Mutating an antibody Fv against a DeoR-family repressor

The target is the DeoR-family transcriptional repressor of the fructose operon from Pseudomonadota, possibly a single domain of it.

Target sequence (residues cited without a prefix): MAEYFIRQFNVDKLILNAASIDVDRGLICTSSPVNASVARAMIDVSNRVIVVADHSKFTKSSLSVITRIEDVGVIVTDAGARGIIETVPEKLRKKFVIAH

Starting Fv (heavy chain H:, light chain L:, each numbered sequentially): VH: EVQLQQSGAELVKAGASVKLSCPASGLTYTSFLMHWVKQRPEQGLEWIGRIYSTNGDIKFDPKFQGKATITADTSSNTAYLQLSSLTSEDTAVYYCARGINRSLKYWGQGTTLTVSS VL: DIQMTQSSSSFSVSLGDRVTITCKATEDIKGYLAWYQQKPGSAPRLLISGASDLETGVPSRFSGSGSGKDYTLSITSLQTEDVATYYCQQGRSSPWTFGGGTKLEIK

This is the structural model for those sequences.
């Protein structure tokens, strides 16, 4: 099982590509339950989690929840996401970083 | 949102066993990683072990091997700590805590166990 | 096992002070270091993970730093609600271990 294998490792930084980020529900999602389970195992063994998603990923949640925005370190996105980031609760806004 | 509602205080005689429960609510998914931590007065925090609920994978601090048994029930999102052959050294507060990023982010309120002679 | 040492068991502090609490590991723990606050009668509260990552909802006057074996928790402009016991914890290797705690007391 990939999940079992992953839990044997130490990971300093995990770079996680999200299929969607649902800011209204505060969720980071992927396309399938298997991918979500693997991603959660990688998060569990990681020291830091960095989520990467362009502005097109800020949509309603997909089928499978990986984790909550509150539980990741930082979300790196592009300038197209500025308007959506302004809608995020103030204490969570610091998690978002616009890359150039 | 994540809440760990630990079972109530226990007063138990030496030599007996006790099973402490940690039901979790507010989880956004069905799997969980649960840790147990012991705190004796004036002695700080001791990690007992942890369990992954999906496959039952367990690690213990070796000094608790044989003393502590950790189990989980995924249908109720509950982790359990059973302590056997109780002695006065087992008198403590026992916390469950949900692990994330090599840290303990969500903590139960603790269960006080008192072992009487 | 990796042992965690907090050299001071207590500090006498005044409101508004800058307070620095240190934690030393017996081996390089590569930044797998957490800090907790605990008040009497309550469970510990996670303040910092990954040596320096401040948890959501924790006031910005708290910060963490360090690498290798040596780590610090800093509190700038100490407030009354910061009077508590502080623990470090390594998550590098099993068994996870905690420091002995550092209690802040108002003088």
């Amino acid at each position: 099982m990939a999940e079992y294998f992953i839990r044997q490792f130490n990971v300093d930084k995990l770079i996680l590509n999200a299929a969607s980020i649902d800011v209204d529900r505060g969720l980071i999602c992927t396309s399938s339950p298997v991918n979500a389970s693997v991603a959660r195992a990688m998060i569990d063994v990681s020291n830091r989690v960095i989520v990467v998603a362009d502005h097109s990923k800020f949509t309603k949640s997909s089928l499978s929840v990986i984790t909550r925005i509150e539980d990741v370190g930082v979300i790196v996105t592009d300038a197209g996401a500025r308007g959506i980031i302004e809608t995020v609760p103030e204490k969570l806004r610091k998690k978002f970083v616009i890359a150039h | 949102e994540v809440q760990l509602q630990q079972s109530g205080a226990e007063l138990v005689k030496a030599g007996a066993s006790v099973k402490l429960s940690c039901p979790a609510s507010g989880l956004t998914y069905t799997s969980f990683l649960m840790h147990w931590v012991k705190q004796r007065p004036e002695q700080g925090l001791e990690w007992i072990g942890r369990i992954y609920s999906t496959n039952g994978d367990i690690k213990f601090d070796p000094k608790f091997q044989g003393k502590a048994t950790i189990t989980a029930d995924t249908s109720s999102n509950t982790a359990y700590l059973q302590l056997s052959s109780l002695t006065s050294e087992d008198t403590a507060v026992y916390y469950c805590a949900r692990g994330i990023n090599r840290s303990l982010k969500y903590w139960g309120q603790g269960t006080t166990l008192t072992v009487s002679s | 096992d990796i042992q965690m040492t907090q050299s001071s068991s207590s500090f006498s502090v005044s409101l508004g002070d800058r307070v620095t609490i240190t934690c030393k590991a017996t081996e390089d723990i590569k930044g797998y270091l957490a800090w907790y606050q605990q008040k009497p009668g309550s469970a510990p509260r996670l303040l910092i993970s990954g040596a320096s990552d401040l948890e959501t909802g924790v006031p910005s006057r708290f910060s963490g730093s360090g690498s290798g074996k040596d780590y610090t928790l800093s509190i700038t402009s100490l407030q009354t609600e910061d009077v508590a016991t502080y623990y470090c914890q390594q998550g590098r290797s099993s068994p996870w271990t905690f420091g002995g705690g550092t209690k802040l007391e108002i003088k």

All structures and binding effects described here are computed, and none has been measured.

Step 1. What happens with phenylalanine in place of L:Tyr32 and tyrosine in place of L:Arg92? L:Tyr32 rests on target Asn10 and Asn47 and hydrogen-bonds to the backbone of Val11 and Asp12, while L:Arg92 only grazes Asn10.

Result: Predicted affinity is higher, so this design becomes the reference, the best so far and the base for further mutations. L:Phe32 keeps the packing without the hydrogen bonds. L:Tyr92 lies against Asn10 and bonds to it through its own backbone. Two rings may suit this target loop, though their contributions cannot be separated.

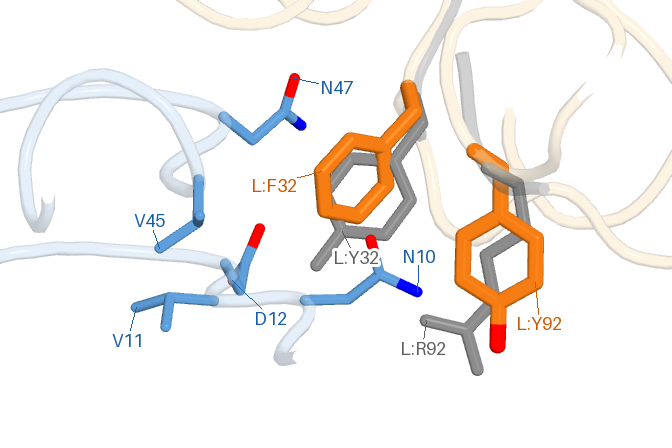
L:Phe32 and L:Tyr92 near target Asn10 and Asn47, with old side chains gray, new ones orange and target residues blue. Here and below, any dashes link polar atoms that lie close in one sampled model; the discussion ignores those that don't recur across predictions.

Step 2. What about glutamine in place of H:Tyr29 and valine in place of H:Arg102? The tyrosine packs against Arg40. The arginine, in CDR-H3, touches Val45 and hydrogen-bonds to Asn10 and the Phe9 backbone.

Result: Computed binding goes down sharply, and no reliable pose emerges. Valine cannot form arginine's side-chain bonds and glutamine lacks a ring, so either loss could matter.

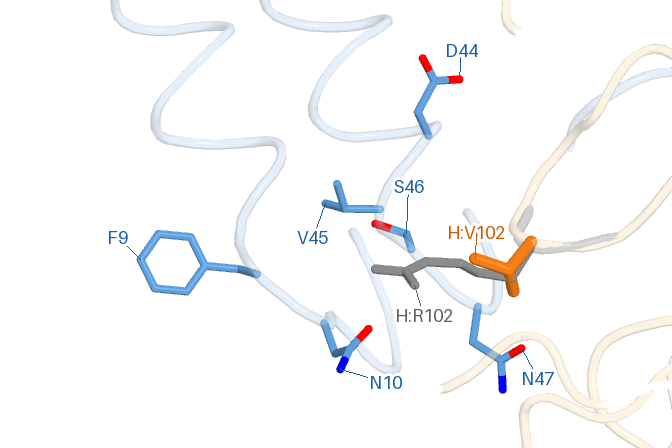
Valine in place of H:Arg102, overlaid on the reference pose near target Phe9, Asn10 and Val45.

Step 3. How does the design fare with aspartate in place of H:Tyr29, leucine in place of H:Arg102 and arginine in place of H:Tyr52? The first two have the contacts just described, and H:Tyr52 both packs against and hydrogen-bonds to Arg7.

Result: It ranks far lower, and its placement on the target is uncertain. Leucine cannot supply the polar contacts either, and the new arginine may repel Arg7.

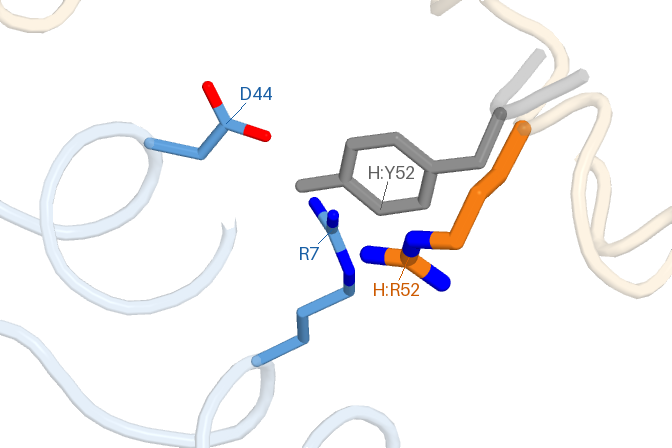
Arginine in place of H:Tyr52, overlaid on the reference pose near target Arg7 and Asp44.

Step 4. What does glutamine in place of H:Asn101 do? This CDR-H3 asparagine touches Asn47 and hydrogen-bonds to the backbone of Ile43 and Ser46.

Result: Predicted binding is greatly improved, and the mutation joins the reference. H:Gln101 packs against Ile43 and Val49 and bonds to the Asn47 backbone. Hydrogen bonds also appear from H:Arg102 to the Asp44 backbone and from L:Ser52 to Arg48. The extra methylene probably lets the side chain reach hydrophobic surface while its amide still finds a partner.

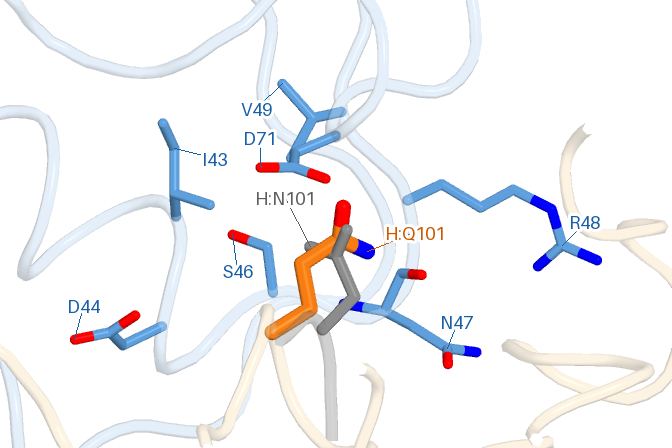
Glutamine in place of H:Asn101, with target Ile43, Ser46, Asn47 and Val49.

Step 5. What follows from isoleucine in place of H:Leu33, proline in place of L:Gly31 and histidine in place of L:Thr56? The leucine brushes Arg7 and Asp44, and the glycine backbone bonds to Asn47. The threonine touches Lys91 and hydrogen-bonds to Lys95.

Result: The variant is far inferior by the score. H:Ile33 packs against Asp44, L:Pro31 keeps the backbone bond, and L:His56 retains only Lys91. Losing the Lys95 bond hardly explains so large a drop, and proline may also strain CDR-L1.

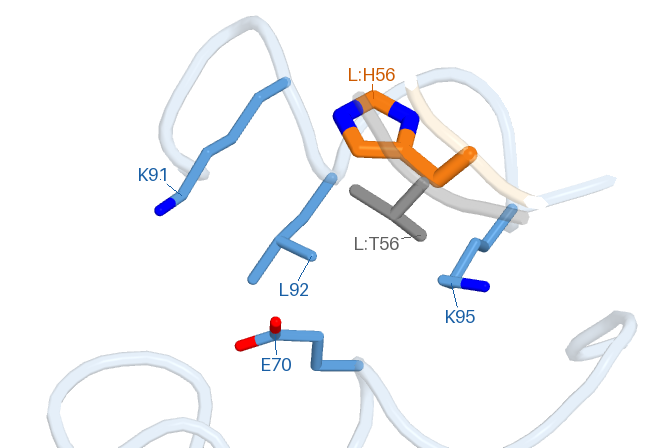
Histidine in place of L:Thr56, with target Lys91 and Lys95.

Step 6. What about arginine in place of H:Lys105, aspartate in place of L:Ser52 and glutamate in place of L:Asp53? The lysine forms a salt bridge with Asp71 and bonds to the Glu70 backbone. L:Ser52 hydrogen-bonds to Arg48, with which L:Asp53 forms a salt bridge.

Result: Predicted affinity is lower. H:Arg105 keeps the salt bridge but moves its backbone bond to Asp71. L:Asp52 takes over Arg48, while L:Glu53 turns to the Gly73 backbone. Elsewhere, the H:Tyr52 bond to Arg7 and the H:Arg102 bond to Asp44 disappear as other contacts form. The charge pairs survive, so altered geometry may be the cost.

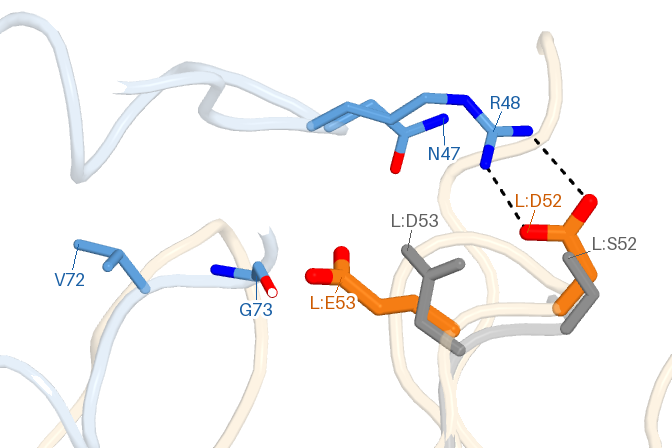
L:Asp52 and L:Glu53 near target Arg48 and Gly73.

Step 7. What comes of asparagine in place of H:Tyr29, isoleucine in place of H:Tyr52 and leucine in place of L:Gly50? In the current reference, H:Tyr29 lies against Arg40 and Ile66, and H:Tyr52 bonds to Glu3 and Arg7. The glycine backbone bonds to Arg48.

Result: Computed binding falls steeply, with no trustworthy pose. Removing both rings probably costs packing, and leucine may crowd a spot where the backbone approaches the target.

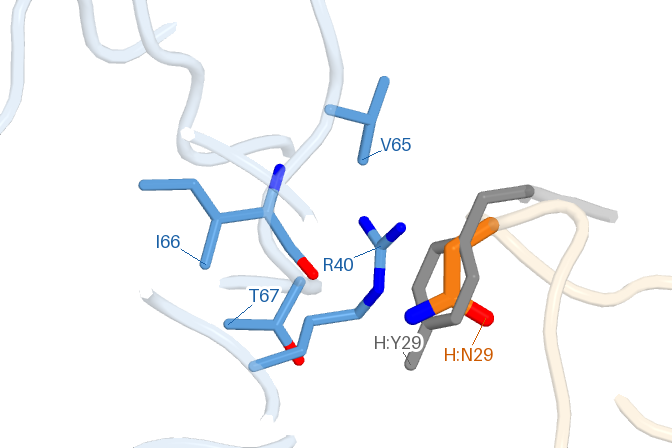
Asparagine in place of H:Tyr29, overlaid on the reference pose near target Arg40 and Ile66.

Step 8. What is the effect of valine in place of H:Thr28, aspartate in place of H:Ser31 and aspartate in place of L:Ser52? The threonine packs against Leu27 and Arg68. The serines hydrogen-bond to Arg40 and Arg48, respectively.

Result: Predicted binding is essentially unchanged, and the reference stays. H:Val28 additionally reaches Val65, and both aspartates form salt bridges with those arginines, while H:Tyr106 loses its bond to Arg68. Gains and losses may cancel.

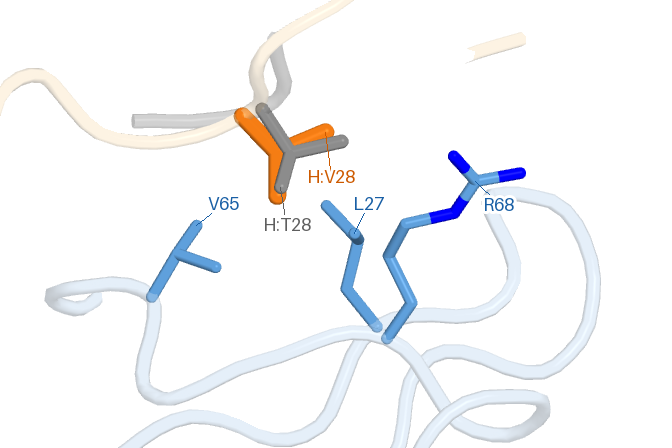
Valine in place of H:Thr28, with target Leu27, Val65 and Arg68.

Step 9. What does arginine in place of H:Lys105 do alone? The lysine holds Asp71 and the Glu70 backbone.

Result: This design ranks lower. Arginine again trades the Glu70 backbone for that of Asp71, and H:Ser31, H:Gln101 and H:Arg102 each lose a hydrogen bond. Its bulkier tip seems to disturb this version of the interface, which could also account for step 6.

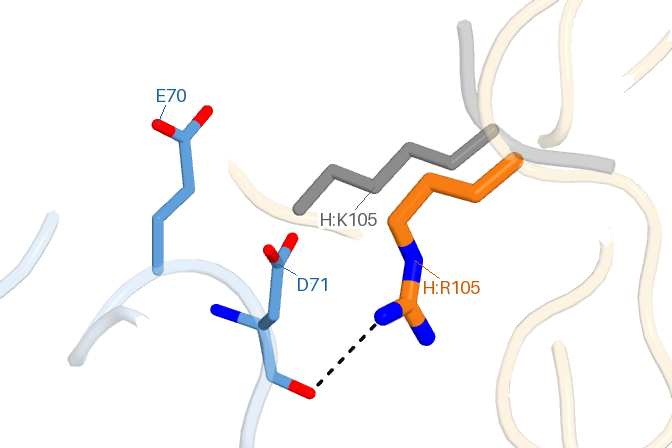
Arginine in place of H:Lys105, with target Glu70 and Asp71.

Step 10. What happens with asparagine in place of H:Ser31, threonine in place of H:Tyr52 and tryptophan in place of L:Phe32? These residues contact, in turn, Arg40, the Glu3 and Arg7 pair, and the Asn10 and Asn47 pair.

Result: Predicted affinity is much lower. H:Asn31 still bonds to Arg40, but H:Thr52 touches Arg7 without tyrosine's hydrogen bonds. L:Trp32 spreads onto Val11, Val45 and Ser46, while H:Arg102 loses Asp44 and Val45. The larger ring may be displacing that arginine.

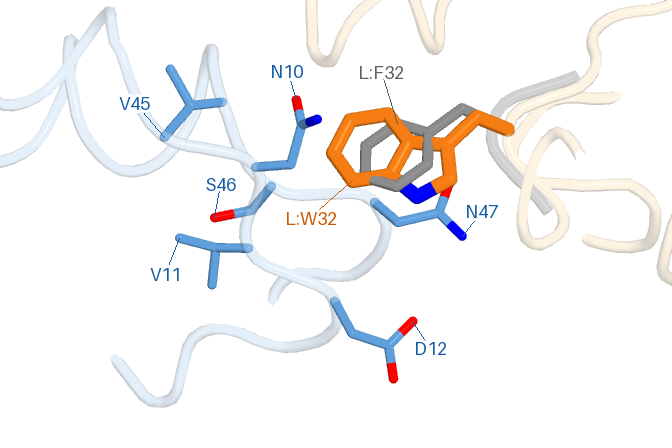
Tryptophan in place of L:Phe32, with target Asn10, Val11, Val45, Ser46 and Asn47.

Step 11. What about tryptophan in place of H:Tyr52, glutamine in place of L:Thr56 and asparagine in place of L:Tyr92? H:Tyr52 bonds to Glu3 and Arg7, the threonine meets Lys91 and Lys95, and L:Tyr92 covers Asn10.

Result: Predicted binding is strongly reduced. H:Trp52 touches both partners without hydrogen bonding, L:Gln56 swaps Lys95 for packing on Leu92, and L:Asn92 bonds to Asn10 instead of covering it. H:Arg102 also loses its Asp44 bond. A ring alone may not suffice at H:52, though any of the mutations could be responsible.

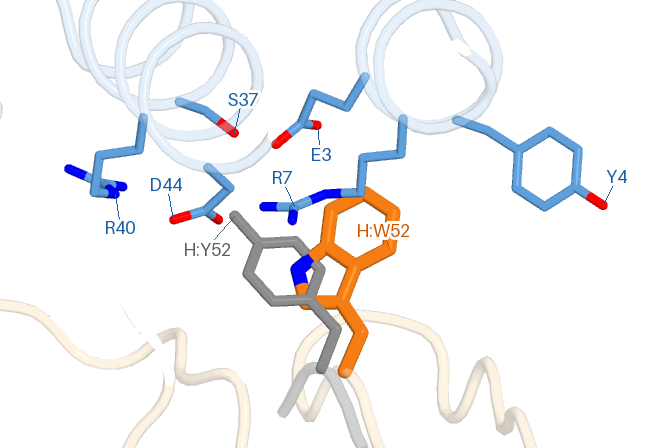
Tryptophan in place of H:Tyr52, with target Glu3 and Arg7.

Step 12. How does the design respond to valine in place of H:Thr28, aspartate in place of H:Ser31 and arginine in place of H:Ser103? The first touches Leu27 and Arg68, the second bonds to Arg40, and the third has no lasting target contact.

Result: It is superior by the score, and all three mutations enter the reference. H:Val28 adds Val65, H:Asp31 forms a salt bridge with Arg40, and H:Arg103 reaches the Asn47 backbone. The difference from step 8 could come from adding this arginine or from keeping L:Ser52.

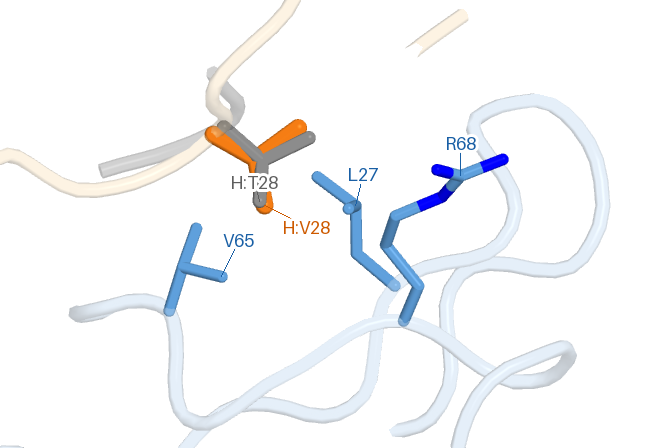
Valine in place of H:Thr28, beside target Leu27, Val65 and Arg68.

Step 13. What follows from alanine in place of H:Gly99 together with arginine in place of H:Lys105? The glycine makes no stable target contact, and the lysine still holds Glu70 and Asp71.

Result: Computed binding stays about level, so neither is kept. H:Ala99 remains out of contact, H:Arg105 forms salt bridges with both acids, and H:Arg103 shifts from Asn47 to the Asp71 backbone. Whether arginine fits at H:105 apparently depends on the surrounding residues.

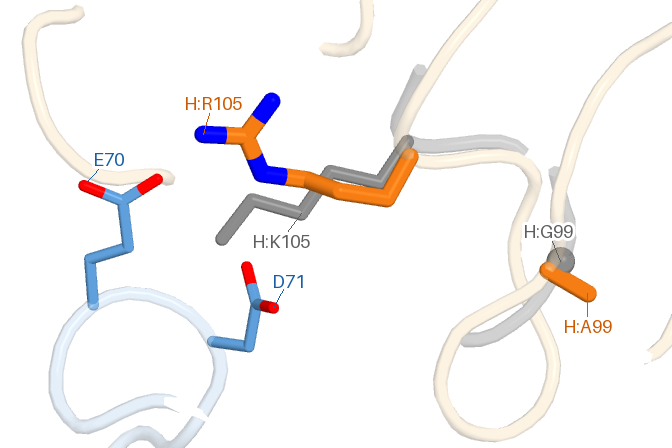
H:Ala99 and H:Arg105 with target Glu70 and Asp71.

Step 14. What does glutamate in place of H:Asp31 do? The aspartate forms a salt bridge with Arg40.

Result: The variant ranks about the same and is set aside. Glutamate keeps the bridge and adds packing, while Arg68 exchanges its bond with H:Tyr106 for one with the H:Gly26 backbone. Arg40 seems flexible enough to meet either acid.

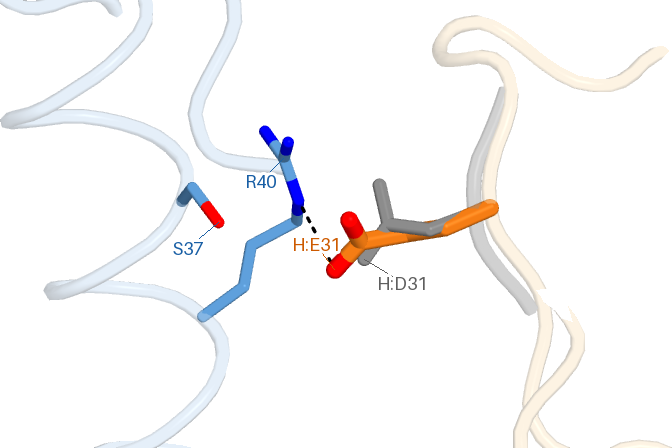
Glutamate in place of H:Asp31, with target Ser37 and Arg40.

Step 15. What about glutamate in place of L:Asp53, whose partner is Arg48?

Result: Predicted affinity barely moves, and the reference stands. The salt bridge persists, suggesting that either length serves. H:Tyr52 gains a bond to Glu3, while H:Arg103 and H:Tyr106 lose theirs to Asn47 and Arg68, so these lost bonds may be individually dispensable.

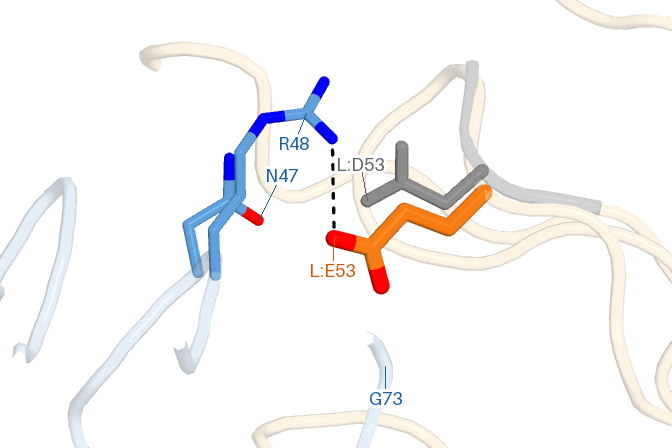
Glutamate in place of L:Asp53, with target Asn47 and Arg48.

The best design overall comes from step 12. It carries H:Val28, H:Asp31, H:Gln101, H:Arg103, L:Phe32 and L:Tyr92, ranks far higher than the start and has a confidently modelled interface.

Final sequence: VH: EVQLQQSGAELVKAGASVKLSCPASGLVYTDFLMHWVKQRPEQGLEWIGRIYSTNGDIKFDPKFQGKATITADTSSNTAYLQLSSLTSEDTAVYYCARGIQRRLKYWGQGTTLTVSS VL: DIQMTQSSSSFSVSLGDRVTITCKATEDIKGFLAWYQQKPGSAPRLLISGASDLETGVPSRFSGSGSGKDYTLSITSLQTEDVATYYCQQGYSSPWTFGGGTKLEIK

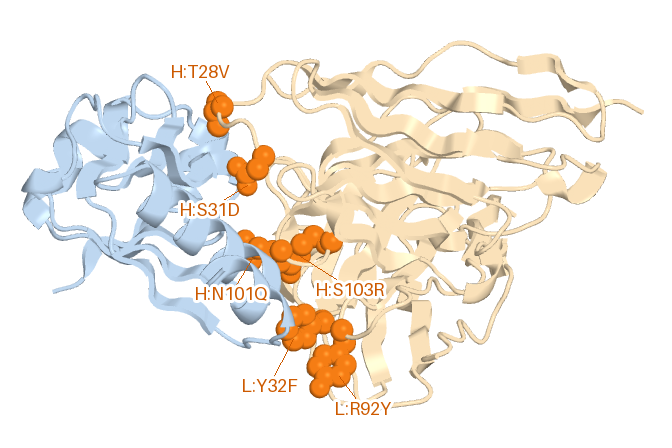
The final complex, with the target pale blue, the binder pale orange and side chains that differ from the start as orange spheres.

What does this target want from a binder? The predictions favor a CDR-H3 of long polar side chains that reach the target's backbone. The clearest preference is glutamine at H:101, against Ile43, Val49 and Asn47. Beside it, H:Arg102 engages Phe9, Asn10, Asp44 and Val45, H:Arg103 reaches Asn47, and H:Lys105 pairs with Asp71.

Around this core, the predictions favor tyrosines at H:29 and H:52 against Arg40 and Arg7, phenylalanine at L:32 and tyrosine at L:92 over Asn10, and valine at H:28 near Leu27 and Val65. Either acid serves at H:31 and L:53, opposite Arg40 and Arg48.

They disfavor designs that replace H:Tyr29, H:Tyr52, H:Arg102 or L:Thr56, enlarge L:Phe32, or add side chains at L:Gly31 or L:Gly50, although those mutations appear only in combinations. Arginine at H:105 brings no predicted gain, and extra salt bridges or wider packing do not by themselves raise computed binding.